Antibody Fv recognition of a biotin carboxyl carrier protein

The target was the biotin carboxyl carrier protein subunit of acetyl-CoA carboxylase from Bacteroidota.

Target sequence: MDQLIKAMGYADKKIQAFKELKAPMPGLILEIQVSEGQDIEEGDTLLILEAMKMENVIKAPGSGKVKRILLEKGAKVDKNEVIIEMA

Starting Fv, numbered sequentially along each chain: VH: EVKLVESGGGLVKPGGSLKLSCAASGFTDSKRLMSWVRQTADKRLEWVASIFTSGVEYYSGSVKGRFTISRDIARNILYLQMSSLRSEDTAMYYCARGENRSPTLPYWGQGTLVTVSA VL: DVVVTQTPLSLPVSLGDQASISCRSSQSLLDYFGVNDLEWYLQKPGQSPKLLIYKNKDRFSGVPDRFSGSGSGTDFTLKISRVEAEDLGVYYCFQSMQTRFTFGGGTKLEIK

Modelled complex:
């Protein structure tokens, strides 16, 4: 951890807390709104997941850069399956 | 300065069509999430449609199949093509835009009035 | 669709009073990361709606700190600690968790 970041009160695990997006429920990936290498901000739409005929907007809980997208539009997912990895 | 200006509202008969436009300026990224929201005379607000940064479109149940949201990215204009209009579609139509890729709507235009009446 | 219901429909106050507006959702708006997808908008007379609060608790830029959001899951409250004349208008809650996004029916804040 950078000493300057700690001194400024930024030294917590929130910077590192968002390492992956897991499916919050079983469903079908309808859309992926981000690309590998893309910088994202907290609240950005990452994907849209269909569960029980409802279209759930899955949002980023924090800032970061997308490392890998492990599943594609059209994939069926189970709860806790990893969809997106963060750098 | 962020600015959204709607136009194209007017009086139309039931079953008719109308195309609304929203000119956006003061934004550096014309691909952000954009929405139409309408307000009826009783002051209720209803989300109508959104177009996401990917180009994917979503519609309220009350307008799906009758309305089409679209945009001209180069000119930074959002459209709402309305067809098979009903009296229940009478409302002030607002264009709204997110701060980022969020469906949160910090920026709204002044609205354009659509009246559907025989 | 997710239904959000506001109470009261009309809220008469005196200037300087505290005001509280309730919004209840037909299903939880708490996402998997612990963030509530609930927003508050104010429409002053003759104006377009303006964003006040997002994520239930975060004030949008320029919004005075007398506005605060509380609650979680299905029950939310917007509080105004000391009502000023510029706060008068209609308040709407809004859910942004699921497409077919929905507004509450509105609460009119007005002077007694």
């Amino acid at each position: 951890m950078d000493q300057l970041i700690k001194a400024m009160g930024y030294a917590d695990k929130k910077i590192q807390a968002f390492k992956e997006l897991k499916a919050p429920m079983p469903g079908l990936i309808l859309e992926i709104q981000v690309s590998e290498g893309q910088d994202i901000e907290e609240g950005d739409t990452l994907l849209i997941l269909e569960a029980m005929k409802m279209e759930n907007v899955i949002k980023a809980p924090g800032s970061g850069k997308v490392k890998r997208i492990l599943l594609e539009k059209g994939a069926k997912v189970d709860k806790n399956e990893v969809i997106i990895e963060m750098a | 300065e962020v600015k959204l200006v709607e136009s194209g509202g007017g009086l139309v008969k039931p079953g008719g069509s109308l195309k609304l436009s929203c000119a956006a300026s003061g934004f550096t990224d014309s691909k952000r999430l954009m929405s139409w929201v309408r307000q009826t005379a009783d002051k209720r607000l209803e989300w109508v449609a959104s177009i996401f940064t990917s180009g994917v479109e979503y519609y309220s149940g009350s307008v799906k199949g009758r309305f089409t949201i679209s945009r001209d990215i180069a000119r930074n204009i959002l459209y709402l093509q309305m067809s098979s209009l009903r009296s229940e579609d009478t409302a002030m139509y607002y264009c709204a835009r997110g701060e980022n890729r969020s469906p949160t709507l910090p920026y709204w235009g002044q609205g354009t009035l659509v009246t559907v009446s025989a | 669709d997710v239904v959000v219901t506001q109470t009261p429909l009309s809220l008469p106050v005196s200037l300087g009073d505290q005001a509280s507006i309730s919004c209840r959702s037909s299903q939880s708006l708490l996402d998997y990361f612990g963030v509530n997808d609930l927003e508050w908008y104010l429409q002053k007379p003759g104006q377009s709606p303006k964003l006040l609060i997002y994520k239930n608790k975060d004030r949008f830029s320029g919004v005075p700190d007398r506005f605060s959001g509380s609650g979680s899951g299905t029950d939310f409250t917007l509080k105004i600690s000391r009502v000023e004349a510029e706060d008068l208008g209609v308040y709407y809650c809004f859910q942004s968790m699921q497409t077919r996004f929905t507004f509450g029916g509105g609460t009119k804040l007005e002077i007694k």

All structures and effects on binding were computed by a predictive model rather than measured.

The first trial introduced VH p.Phe52Leu in CDR-H2, where the phenylalanine had rested against target Gln33, Thr45 and Ile48. The variant showed a loss of predicted affinity, and the starting design remained the baseline. No reliable pose emerged. Leucine, though hydrophobic, probably could not cover this strand-and-loop surface as a flat ring did.

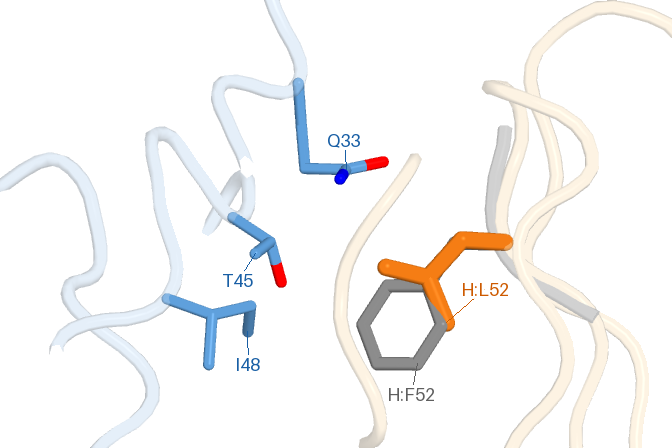
VH p.Phe52Leu near target Gln33, Thr45 and Ile48, with the old side chain gray, the new one orange and target residues blue. Each close-up shows one of several predicted models, with close polar atoms joined by dashes; the text counts only contacts that most of the models share.

VH p.Asn100Glu replaced a CDR-H3 amide that had hydrogen-bonded to target Glu41. With this mutation, the modelled interaction was undermined. The binding mode became uncertain, plausibly because a carboxylate lacked the amide's hydrogen-bond donor and was repelled by target Glu41, Glu42 and Asp44.

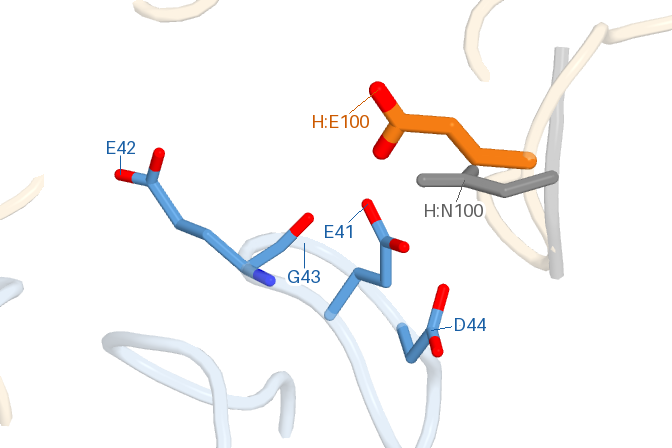
VH p.Asn100Glu beside target Glu41, Glu42, Gly43 and Asp44.

Further along CDR-H3, VH p.Ser102Tyr enlarged a residue that had only grazed target Gly43. The predicted verdict was that binding worsened. The model could not place the variant with confidence, and the ring may have been too bulky for a position so near the target backbone.

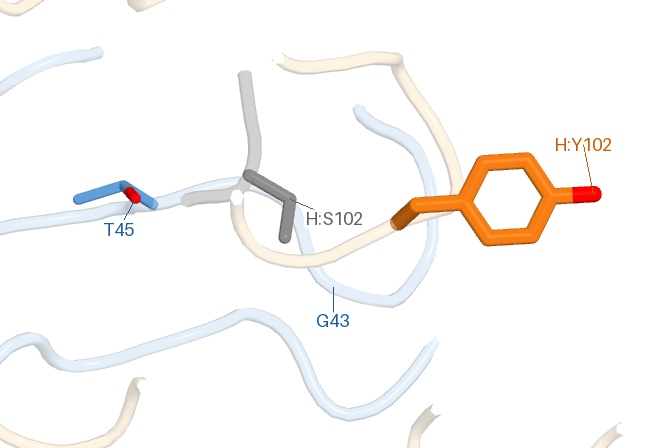
VH p.Ser102Tyr laid onto the earlier design's pose, near target Gly43 and Thr45.

In CDR-L1, VL p.Tyr32Met changed a residue that had lain against target Pro24. Compared with the baseline, it was predicted to make a better binder, and it was carried forward. The methionine kept Pro24 and also reached target Leu21, suggesting that a flexible, nonpolar chain followed this hydrophobic surface better than a rigid phenol.

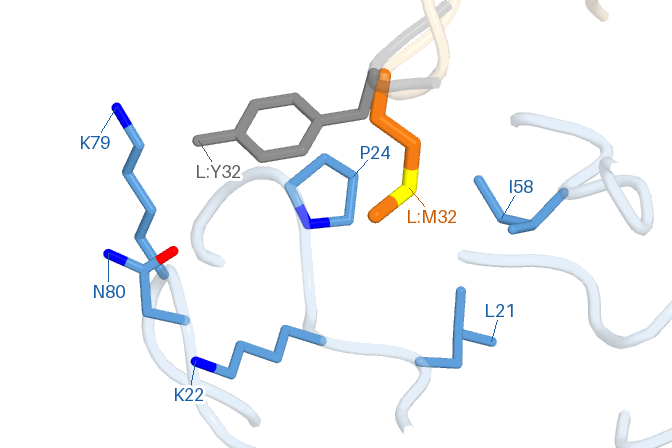
VL p.Tyr32Met among target residues including Leu21, Pro24 and Ile58.

VH p.Phe52His put a different ring at the position touching target Gln33, Thr45 and Ile48. The mutation pushed predicted binding sharply downward, and no dependable pose was found. Together with the leucine result, this suggested a need for a large, hydrophobic aromatic face, which the smaller, polar imidazole did not supply.

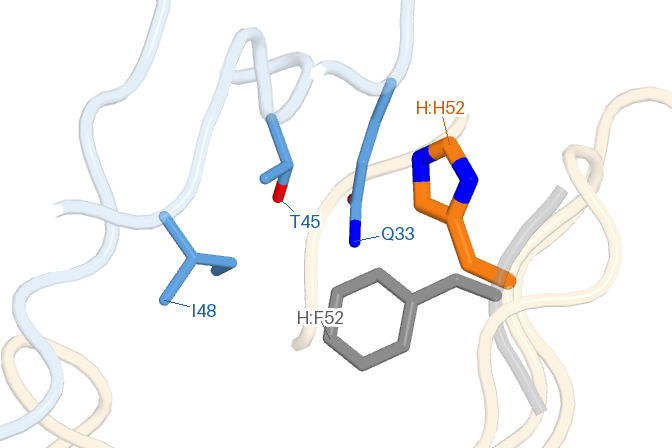
VH p.Phe52His with target Gln33, Thr45 and Ile48.

VH p.Ser102Arg placed a positive charge where serine had brushed target Gly43 and Asp44. This variant lost predicted affinity, and its placement was unresolved. Although the neighbouring target loop was acidic, the size of arginine apparently outweighed any attraction.

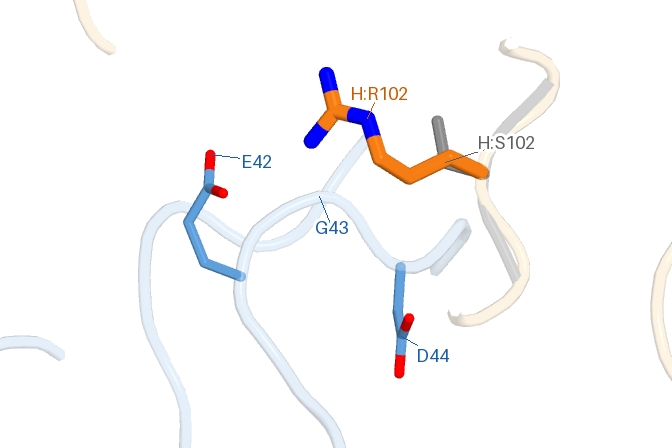
VH p.Ser102Arg near target Glu42, Gly43 and Asp44.

VH p.Ser102Gly removed the side chain of the same serine, with its faint contact to target Gly43 and Asp44. Owing to this mutation, the computed interaction was reinforced, and the variant became the baseline. Glycine lightly touched those residues and target Thr45. With so little direct contact, the benefit probably came from extra room or backbone freedom that let CDR-H3 settle against the target loop.

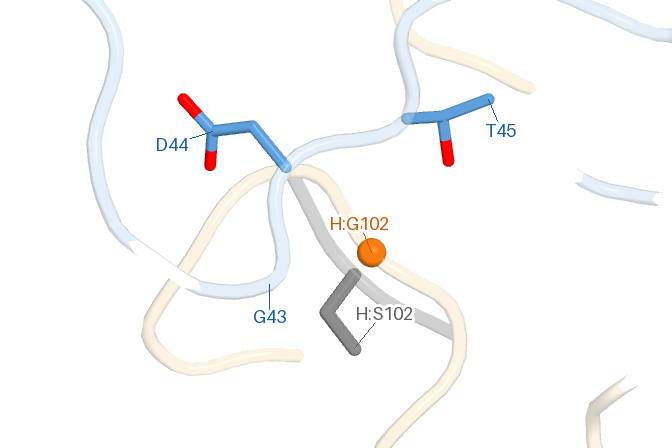
VH p.Ser102Gly beside target Gly43, Asp44 and Thr45.

Next, VH p.Gly102Lys put a long, basic side chain on the residue skimming target Gly43, Asp44 and Thr45. Binding, as modelled, worsened greatly. This happened even though the lysine formed salt bridges with target Glu41 and Asp44 and packed against Gly43. Its neighbours rearranged: VH Asn100 exchanged the backbone of target Glu42 for Glu41, while VH Arg101 lost its backbone hydrogen bond to target Asp44 and gained bonds to the main chain at Asp39 and Thr45. The new ion pairs apparently did not repay the disturbance to the loop.

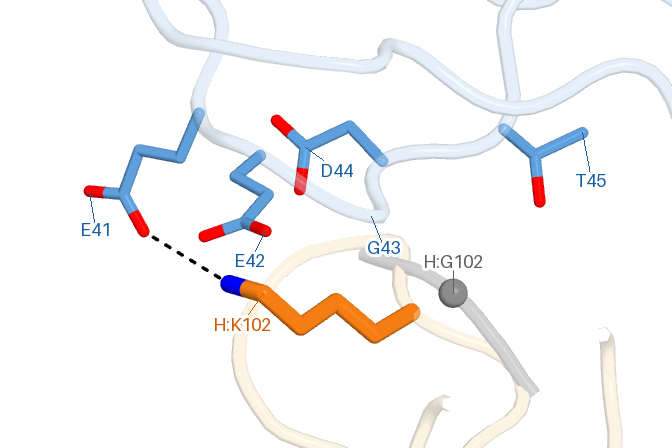
VH p.Gly102Lys against the target segment from Glu41 to Thr45.

In CDR-H2, VH p.Tyr58Asp replaced a ring that had packed against target Ile48 and Glu55. The result was predicted to be a far poorer binder than the baseline, with no trustworthy pose. Aspartate probably left the isoleucine uncovered while bringing negative charge toward the glutamate.

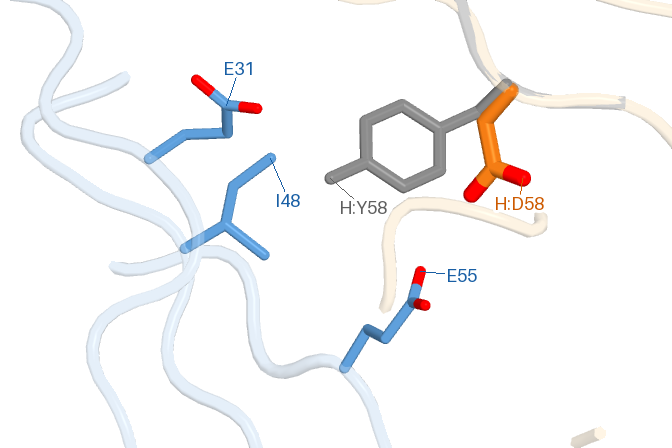
VH p.Tyr58Asp superimposed on the earlier design's pose, with target Glu31, Ile48 and Glu55.

One trial combined VH p.Tyr58Ile, VH p.Asn100Tyr and VL p.Gln98Lys. In the baseline, VH Tyr58 touched target Ile48 and Glu55, and VH Asn100 lay against target Gly43 while hydrogen-bonding to the Glu42 backbone. VL Gln98, in CDR-L3, contacted target Met54 and hydrogen-bonded to Asn56. Together the mutations drove predicted binding steeply downward. The complex could not be modelled convincingly, and no single mutation could be assigned the blame.

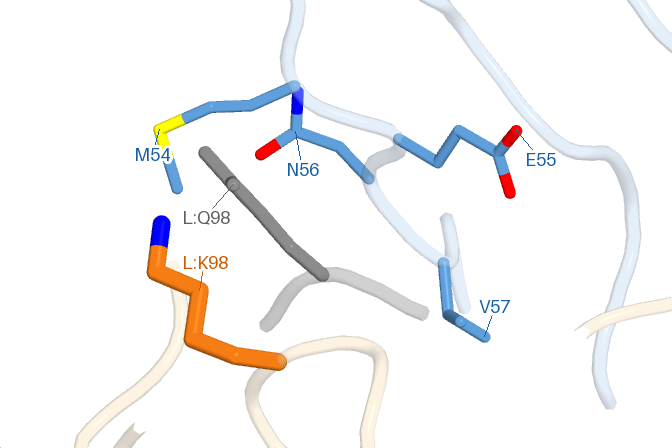
VL p.Gln98Lys near target Met54, Glu55, Asn56 and Val57.

VH p.Tyr58Ser substituted a small, neutral residue for the ring covering target Ile48 and Glu55. The variant suffered a large loss of predicted affinity and again had no well-defined pose. Since serine carried no charge, repulsion alone was unlikely to explain the aspartate result. The loss of the ring's packing surface fitted both.

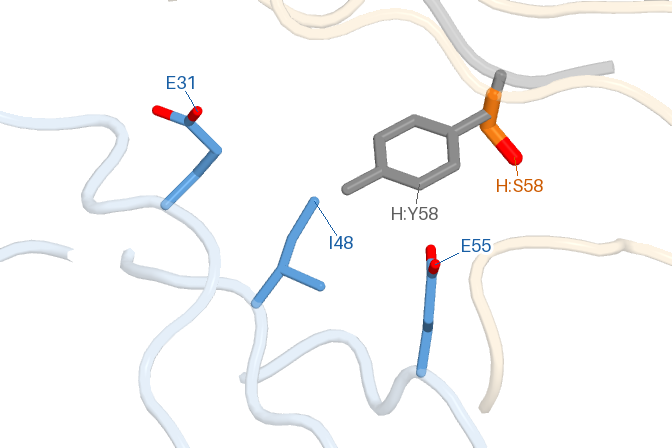
VH p.Tyr58Ser with target Glu31, Ile48 and Glu55.

VL p.Gln98Tyr replaced the glutamine that had packed against target Met54 and Asn56 and hydrogen-bonded to the latter. The mutation reinforced the modelled interaction and was kept. Tyrosine gave up the hydrogen bond but still lay against both strand residues. The pose also shifted, bringing VL Gln27 onto target Met54 and taking VH Tyr58 off target Glu55. Broader packing around the methionine may have been worth more than the polar contact, although the shift could also have contributed.

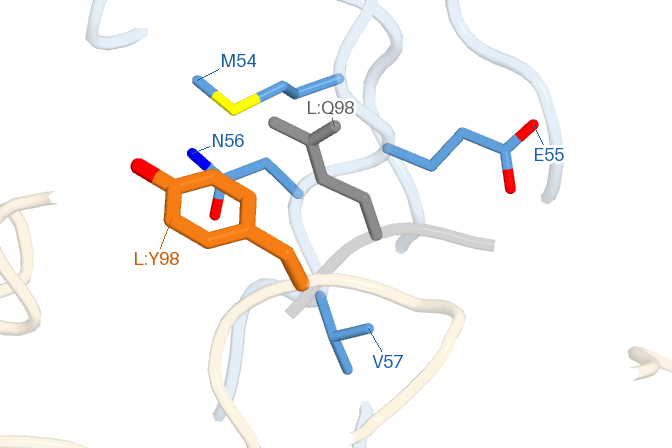
VL p.Gln98Tyr along the target strand from Met54 to Val57.

VH p.Ser54Glu, VH p.Pro103Thr and VH p.Pro106Gly were then made together. Ser54, in CDR-H2, had hydrogen-bonded to target Gln33. In CDR-H3, Pro103 had rested on target Lys59, and Pro106 had made no consistent contact. The computed verdict was improved binding, and all three entered the baseline. VH Thr103 kept the packing and added a hydrogen bond to Lys59, whereas VH Glu54 and Gly106 had no lasting hold on the target. VH Arg101 gained a main-chain hydrogen bond with target Thr45 but lost its salt bridge to Asp44. VH Phe52 left target Thr45, and VH Asn100 left target Gly43. The new bond to the lysine and a more pliable CDR-H3 were both plausible causes, but no mutation was tested alone.

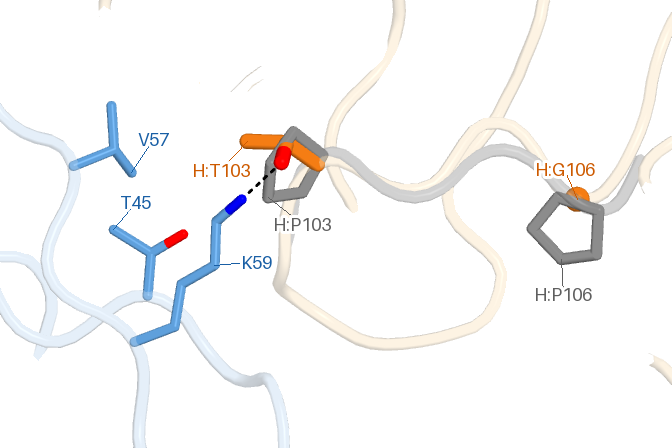
VH p.Pro103Thr and VH p.Pro106Gly, shown with target Thr45, Val57 and Lys59.

On this background, VH p.Gly102Arg replaced the glycine lying lightly against target Gly43, Asp44 and Thr45. It was expected to leave the Fv a much poorer binder than the baseline. Arginine packed against target Gly43 and Lys59 and hydrogen-bonded to the Ala60 backbone. However, VH Asn100 lost its bond to the target Glu42 backbone and VH Arg101 its backbone bond to target Asp44, while CDR-H2 contacts were reshuffled. The same hydrogen bonds had broken with lysine, supporting the inference that bulk here displaced the loop.

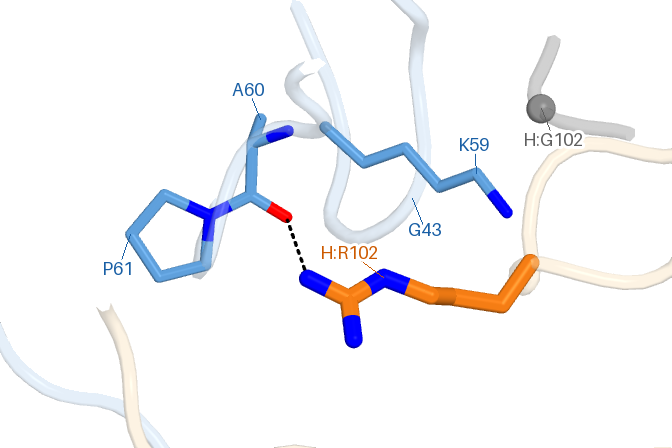
VH p.Gly102Arg, with the old binder laid onto the new pose, near target Gly43, Lys59, Ala60 and Pro61.

VH p.Phe52Trp enlarged the ring that now contacted target Gln33 and Ile48. It moved predicted binding essentially nowhere, and phenylalanine was retained. The indole kept those contacts and extended to target Thr45 and Val57. Its tolerance fitted the apparent preference for a large aromatic residue, though the contacts did not explain why wider coverage brought no gain.

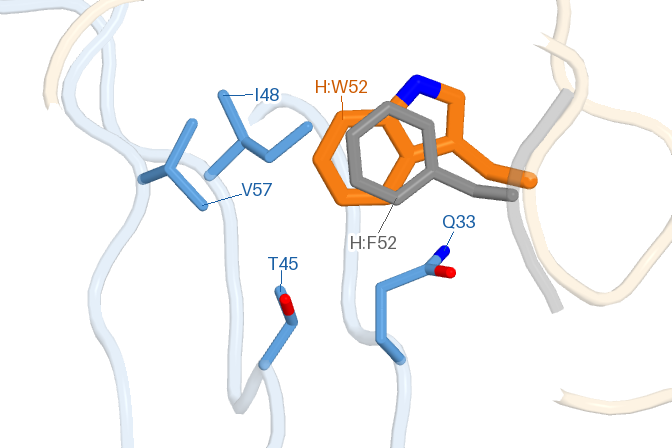
VH p.Phe52Trp against target Gln33, Thr45, Ile48 and Val57.

In CDR-L1, VL p.Phe33Val shortened a side chain that had spanned target Leu21 and Pro61. The variant showed a marked loss of predicted affinity. Valine still touched Pro61 but no longer reached Leu21. Elsewhere, VH Asn100 lost its bond to the target Glu42 backbone, while VH Phe52 and Glu54 picked up target Thr45 and Gln33, respectively. The larger ring had probably anchored this hydrophobic patch and helped to orient the Fv.

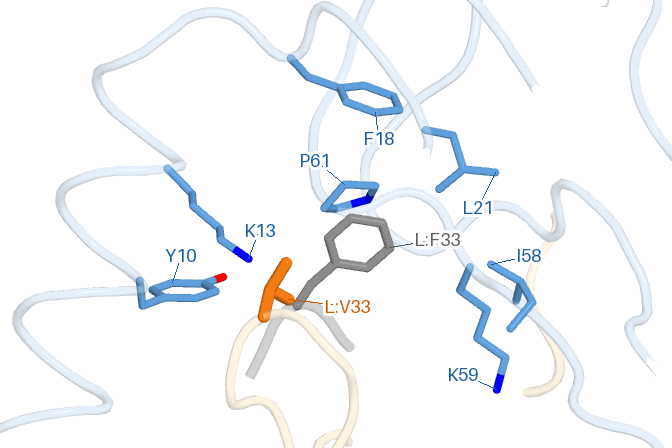
VL p.Phe33Val among target residues including Leu21, Ile58 and Pro61.

The best design overall carried VH p.Ser54Glu, p.Ser102Gly, p.Pro103Thr and p.Pro106Gly, with VL p.Tyr32Met and p.Gln98Tyr. It was predicted to bind far better than the starting Fv, through a confidently modelled interface.

Final sequence: VH: EVKLVESGGGLVKPGGSLKLSCAASGFTDSKRLMSWVRQTADKRLEWVASIFTEGVEYYSGSVKGRFTISRDIARNILYLQMSSLRSEDTAMYYCARGENRGTTLGYWGQGTLVTVSA VL: DVVVTQTPLSLPVSLGDQASISCRSSQSLLDMFGVNDLEWYLQKPGQSPKLLIYKNKDRFSGVPDRFSGSGSGTDFTLKISRVEAEDLGVYYCFQSMYTRFTFGGGTKLEIK

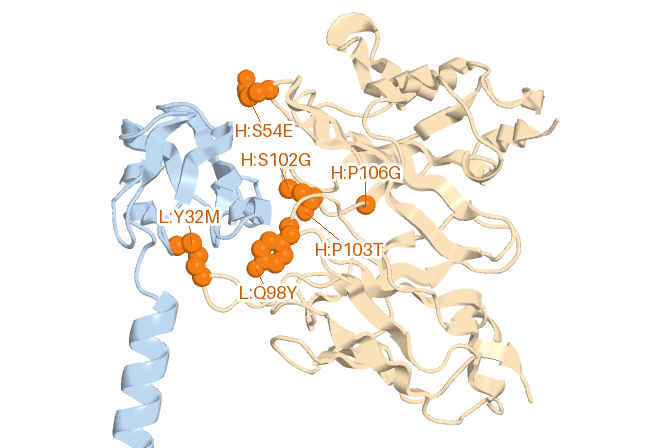
The whole final complex, with the target pale blue, the binder pale orange and side chains that differ from the start as orange spheres.

Overall, the predictions favored substantial packing side chains over the target's nonpolar patches. These were a large aromatic at VH 52 and tyrosine at VH 58, both on target Ile48, and tyrosine at VL 98 on target Met54 and Asn56. Methionine at VL 32 covered target Leu21, Pro24 and Ile58, and phenylalanine at VL 33 bridged target Leu21 and Pro61.

The favored polar contacts centred on target Lys59, held by VH Thr103, VL Ser96 and a salt bridge from VL Asp37. VL Lys55 paired with target Glu42, and VL Met97 and Thr99 made backbone hydrogen bonds to target Val57 and Glu55. Those VL residues were never varied, so their importance rested on the modelled structure alone. Along the target's acidic loop, the predictions favored a neutral amide at VH 100, backbone bonding from VH Arg101 and glycine at VH 102. They disfavored smaller replacements for the rings at VH 52, VH 58 and VL 33, negative charge at VH 100, and bulk at VH 102, even when it offered salt bridges.